# Side-chain replacements in a minibinder against CheW

The target was the purine-binding chemotaxis protein CheW from a Deltaproteobacteria bacterium.

Target sequence: MVDASKGRRSLALVCFELRGQELALPIADVRETLPILPITRVVLTPSCLAGVFSLRGDIVPAIDLGVLLGLGRTQIGETSRIVVIDHVHSAIGIVVDRLRDLRTIDGAEGGPALESPPPNLEATVAQLLLGIVATTTGTVRVLDAKAIVETEALRALSGGTDEKVET

Starting binder sequence: QKYLNFYELPENFEEVMENAREFFEEEMEKRYPGVDEKTRKKAKEKFEEYLTNLVKNYPDISPEELQNYLLAYIAIFFLFNRQ

Co-folded model of the target and the binder:
Amino acid sequence: MVDASKGRRSLALVCFELRGQELALPIADVRETLPILPITRVVLTPSCLAGVFSLRGDIVPAIDLGVLLGLGRTQIGETSRIVVIDHVHSAIGIVVDRLRDLRTIDGAEGGPALESPPPNLEATVAQLLLGIVATTTGTVRVLDAKAIVETEALRALSGGTDEKVET
Amino acid sequence: QKYLNFYELPENFEEVMENAREFFEEEMEKRYPGVDEKTRKKAKEKFEEYLTNLVKNYPDISPEELQNYLLAYIAIFFLFNRQ
């Protein structure tokens, strides 16, 4: 099994837009992409959870990546899509503003396909990235699917919720 | 929690809580029958916290809405607590 991070020489990316930024996930992490489906909000959950939707009879949570990246709540429109990723054999949806084409990125001879995130990027955002890649049309931020699912913003939903609520 | 201190429990609070707990046990058996005891106990604890907060913050919630939120919460819990 090839580790997604070890695909550094040549990396196939599912690309998409969010709030005018181009982002991507390695194709190995993407189960499928879907047209937008009705997403039901679940009250009293973190704002980074957009809600849930039904996929072939299963209840699947949808992550609001805009909230995680500090871009504000994602607005759903005609071009919106859901990118479904796997986490420990379970599906998780990520709402995006628009899908872009699949890209294959090749590193320089002997070098990695992805560059490290810029040092001035906020740490909470940087920790969600595998890296970046410069293209002729701009910078693409490549997301770490595992980091997204394991983010502290979702910890209230996990077994690690012994955190104290500050008064 | 902007309204917690000013809302009284609904008159049928204990009935609502009991029905929701039965729903939880049914869904656990149906969807997660092989879950280990530690994880099941944690799921029940988190479910009780969520259920209590839900009913206190939304005392006029319909039975259909309540079941939908509880089902969603259970699915979300197990997504983030798989071993």

All structures described here, and all gains, losses and neutral effects, were computed rather than measured.

## The binder's second and third helices

In round 1, the binder replacement A72E was a step backward in predicted binding from the starting design, which served as the baseline. Ala72, in helix 3, had rested against target Val42 and Val52, whereas the variant could not be placed reliably on CheW. Glutamate was probably too large and too polar to sit against these valines.

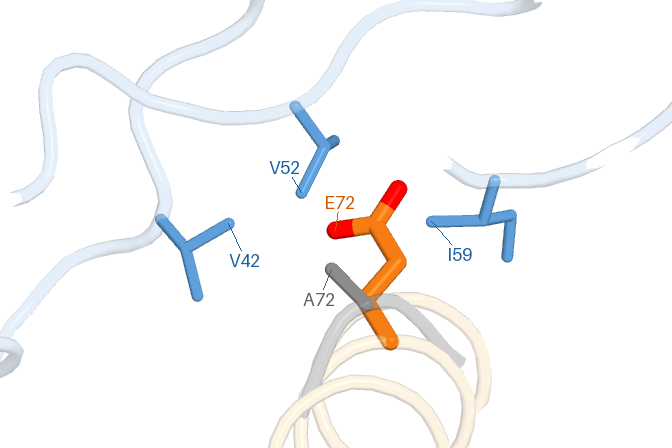
A72E beside target Val42, Val52 and Ile59, with the old side chain gray, the new one orange and target residues blue. Throughout, dashed lines are the polar contacts of just the one model drawn; a bond that most other predictions lack is treated as absent in the text.

Following L54G and I76M in round 2, predicted binding was greatly reduced. Binder Leu54, in helix 2, had touched target Leu44, while Ile76, in helix 3, had met target Leu49, Val52 and Leu157. No dependable complex emerged. Glycine removes a side chain and tends to destabilize helices, and methionine is longer and more flexible than isoleucine, so either could have been responsible.

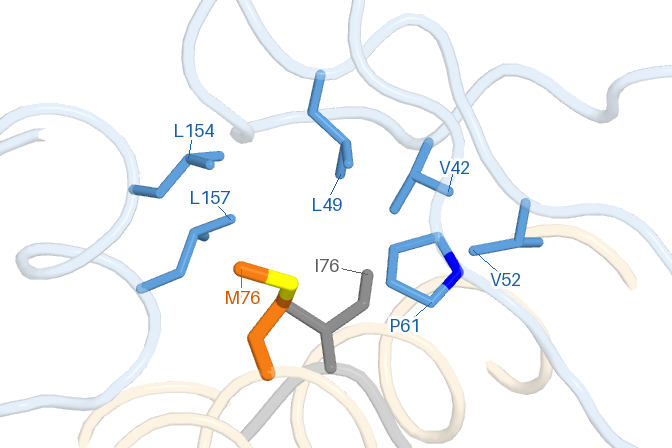
I76M among target Leu49, Val52 and Leu157.

Round 3 examined F80L, which left modelled binding essentially unaffected and was not kept. In helix 3, binder Phe80 had contacted target Val149, Leu154, Leu157 and Ser158. Leucine retained all but Val149, and binder Arg82 gained a contact with target His87. A smaller hydrophobic side chain apparently sufficed.

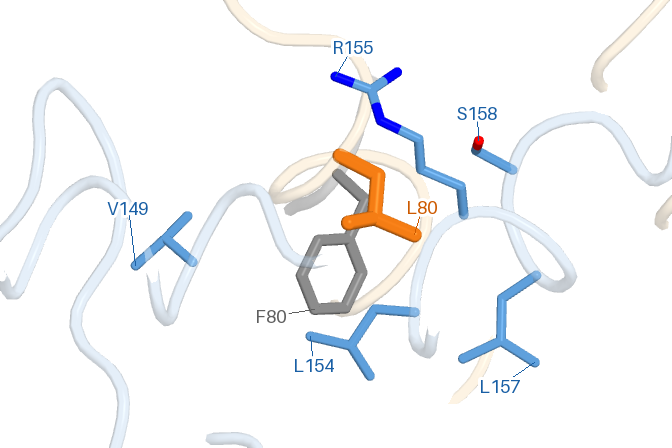
F80L near target Val149, Leu154, Leu157 and Ser158.

With Y50F and N53S, made in helix 2 in round 4, binding was expected to be poorer. Binder Tyr50 had hydrogen-bonded to the backbone of target Val43 and leaned on Leu44, which binder Asn53 only grazed. The variant found no convincing placement. Phenylalanine lacks the tyrosine hydroxyl, making the lost hydrogen bond a plausible cause, although N53S could have contributed.

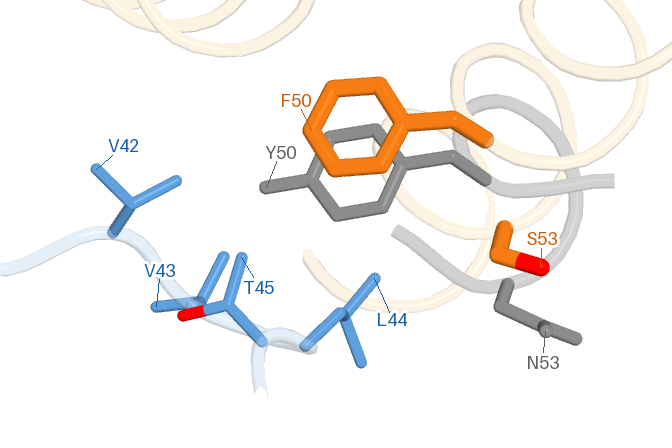
Y50F and N53S beside target Val43 and Leu44.

The variant assessed in round 5 carried K42E and F80H, and its predicted binding was weaker than the baseline's. Binder Lys42, in helix 2, had touched target Gly159 and hydrogen-bonded to its backbone. Glutamate cannot donate that bond, and histidine is more polar than the phenylalanine it replaced. Either might have mattered, but the new contacts could not be established.

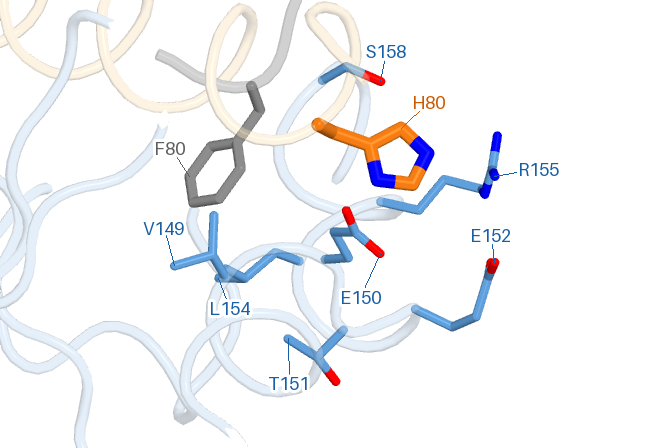
F80H near target Val149, Leu154 and Ser158.

## Around the target loop from Arg41 to Leu44

In round 6, Y69D with R82S was a setback for computed binding. Binder Tyr69, in helix 3, had lain against target Val42 and Val43, and Arg82, in the binder's terminal loop, had hydrogen-bonded to target Ser90. The variant's position was uncertain. Charge beside the valines, or removal of the arginine, may have been costly.

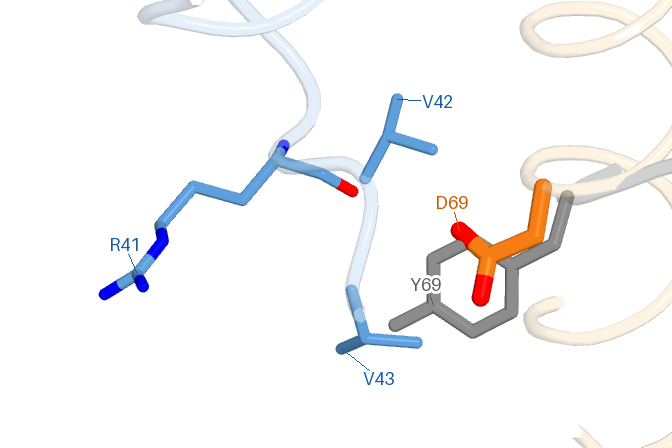
Y69D beside target Arg41, Val42 and Val43.

After Y69N in round 7, predicted binding was about the same, and the baseline stood. Binder Asn69 still touched target Val42 and formed a hydrogen bond to the Val43 backbone, while binder Leu54 lost contact with target Leu44. The polar interaction perhaps offset the lost packing.

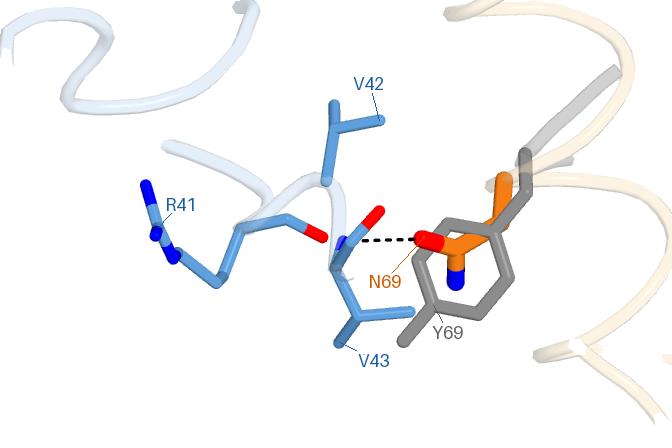
Y69N next to target Arg41, Val42 and Val43.

Round 8 tested Y69P with I76M, and modelled binding was diminished. No trustworthy complex showed what became of the contacts made by binder Tyr69 and Ile76. Proline may have distorted helix 3. Methionine at position 76 had now appeared in two unfavorable pairs, though never alone.

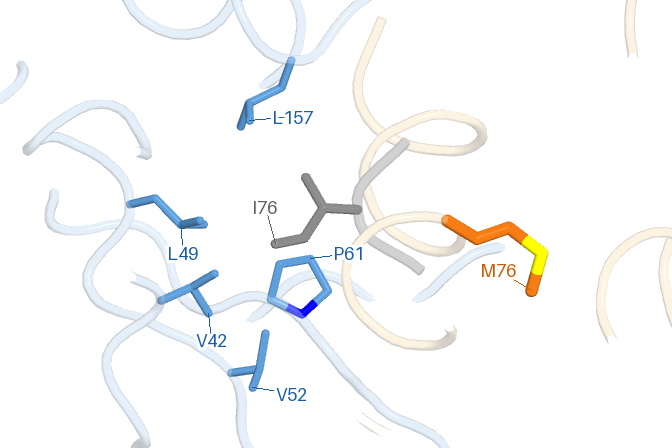
I76M, with the variant laid onto the earlier design's pose, among target Leu49, Val52 and Leu157.

With K46H and Y69M in round 9, binding was expected to be comparable to the baseline's, and neither was adopted. In helix 2, binder His46 reached target Gly159, where lysine had lacked a steady partner. Binder Met69 touched target Arg41 and Val42 instead of Val42 and Val43. Binder Arg82 lost its hydrogen bond to target Ser90, so gains and losses may have cancelled.

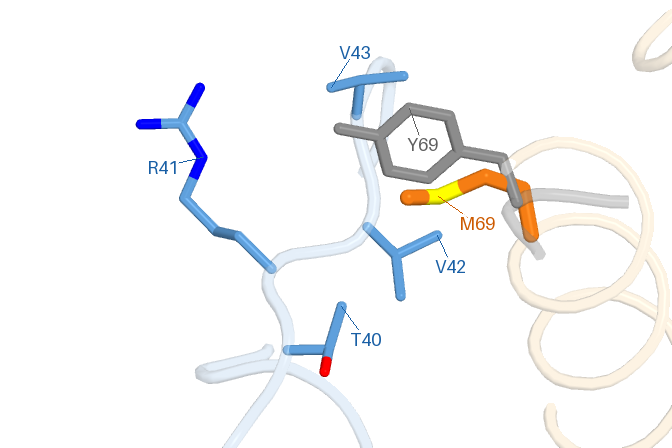
Y69M alongside target Thr40, Arg41, Val42 and Val43.

Round 10 assessed Y69W with F80E, and predicted binding was far weaker. The variant had no reliable binding position. A carboxylate at binder position 80 probably suited target Val149, Leu154 and Leu157 poorly, although the bulk of tryptophan beside target Val42 and Val43 could also have interfered.

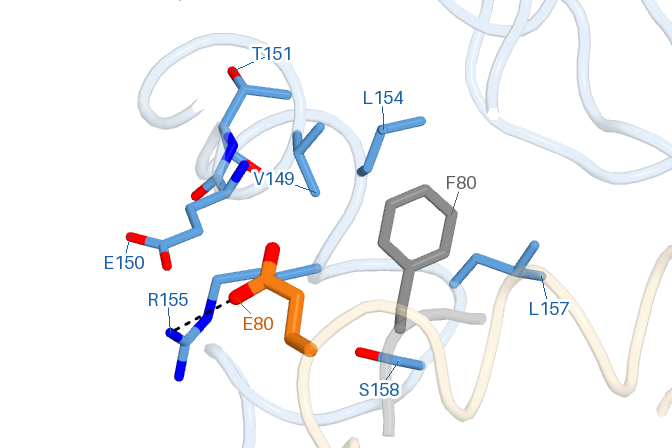
F80E near target Val149, Leu154 and Leu157.

In terms of predicted binding, K42Q with I76Q in round 11 was a large step backward. Both the bond from binder Lys42 to target Gly159 and the hydrophobic contacts of binder Ile76 were at stake, and no credible complex resulted. A long side chain ending in an amide may have fitted badly among target Leu49, Val52 and Leu157, but its effect was not isolated.

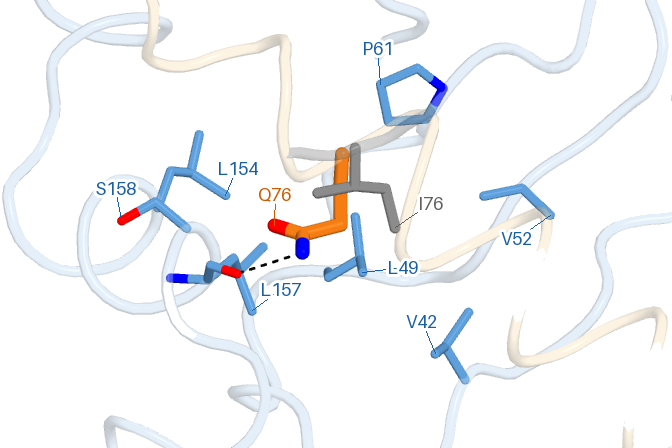
I76Q among target Leu49, Val52 and Leu157.

Following Y69Q in round 12, predicted binding was enhanced, and this variant became the baseline. Where tyrosine had rested on target Val42 and Val43, binder Gln69 hydrogen-bonded to the backbones of target Arg41 and Val43. Binder Leu54 again lost contact with target Leu44. Glutamine is one methylene longer than asparagine, which had bonded only to Val43, and that reach probably let it bridge the loop.

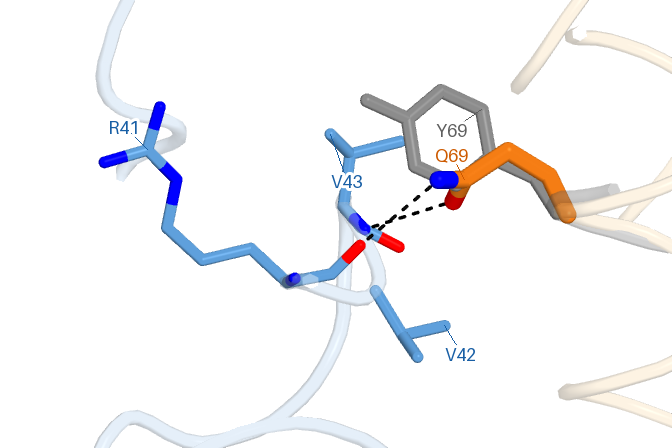
Y69Q beside target Arg41, Val42 and Val43.

## The target's strands and neighboring loops

Round 13 examined N68F and I76T, added to Y69Q. Modelled binding was greatly enhanced, and both were carried forward. In helix 3, binder Asn68 had made no steady contact, whereas Phe68 lay against target Thr40 and Val52. Binder Ile76 had touched target Val42, Leu49 and Val52 in the baseline, while Thr76 met Leu49 and Leu157.

The binder also shifted. Its Lys46 hydrogen-bonded to the backbone of target Ala156, its Asn57 and Tyr73 reached target Leu44 and Thr45 respectively, and its Ala75 drew away from target Ile59. The added ring and the smaller, still β-branched threonine may together have allowed better seating, but neither could be credited separately.

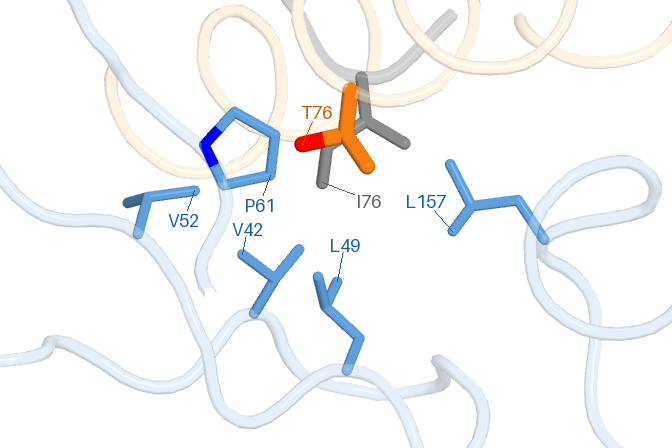
I76T among target Leu49, Val52, Pro61 and Leu157.

With A75I and L79T, made in helix 3 in round 14, binding was expected to be better, and both joined the baseline. Binder Ile75 packed against target Ile59, which alanine had only brushed. Binder Thr79 kept leucine's contacts with target Pro61, Ser90 and Ile92, while binder Arg82 lost its contact with target Val88 and its hydrogen bond to Ser90. Filling the space beside Ile59 was a plausible source of the gain, although neither replacement was tested alone.

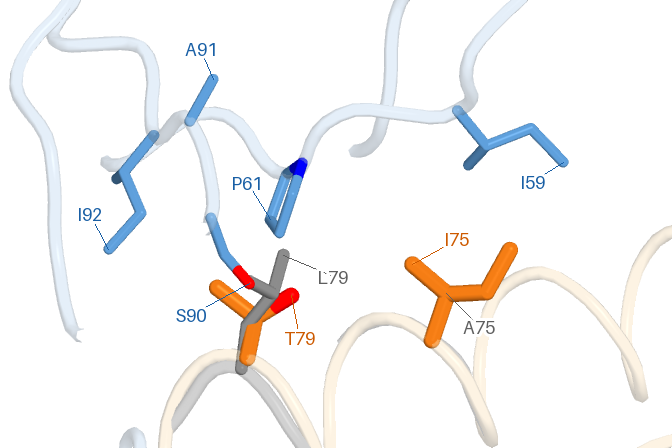
A75I and L79T near target Ile59, Pro61, Ser90 and Ile92.

The variant in round 15 carried N57D and Y73W, and its predicted binding was on par with the baseline's. Binder Asn57, in helix 2, had rested on target Leu44, whereas aspartate only skimmed Leu44 and Lys164. In helix 3, binder Trp73 still touched target Leu157 but lacked tyrosine's hydrogen bond to that backbone and its contact with Thr45. The bond from binder Lys46 to target Ala156 also disappeared. These losses did not explain the neutral result, and neither replacement was kept.

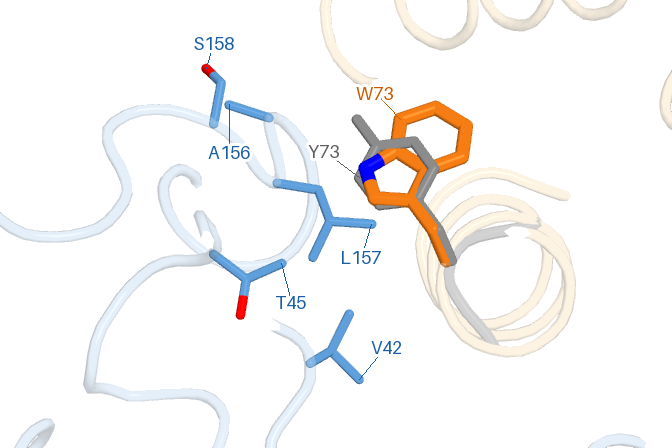
Y73W near target Thr45, Ala156 and Leu157.

## The interface as a whole

The best design came from round 14. It carried N68F, Y69Q, A75I, I76T and L79T, and was predicted to bind far better than the starting design, with a confidently modelled interface.

Final binder sequence: QKYLNFYELPENFEEVMENAREFFEEEMEKRYPGVDEKTRKKAKEKFEEYLTNLVKNYPDISPEELQFQLLAYIITFFTFNRQ

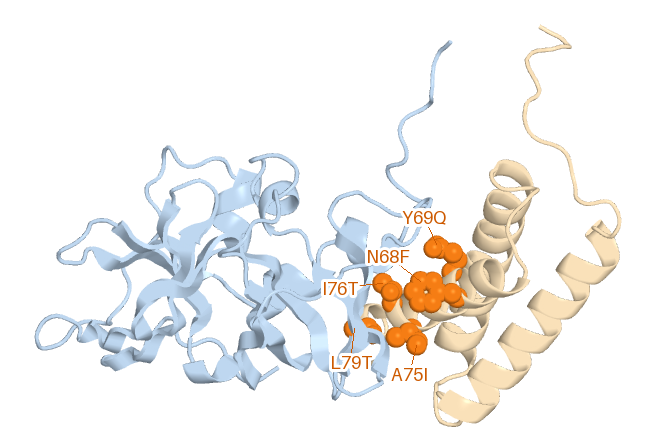
The final complex, with the target pale blue, the binder pale orange and side chains that differ from the start as orange spheres.

The predictions favored a binder that combined hydrogen bonds to the target's loop backbone with closely fitted packing along helix 3. Binder Gln69 and Tyr50 supplied the bonds around target Arg41 and Val43, while binder Lys46, Tyr73 and Asn81 engaged the target backbone from Arg155 to Leu157. For packing, the favored binder had an aromatic ring at 68, a small residue at 72, isoleucine at 75, compact threonines at 76 and 79, and a hydrophobic residue at 80.

The predictions argued most directly against glutamate at binder position 72. On the less certain evidence of paired replacements, they also disfavored long, flexible side chains at 76, polar or charged ones at 80, loss of the Tyr50 hydroxyl, and glycine or proline within the contacting helices.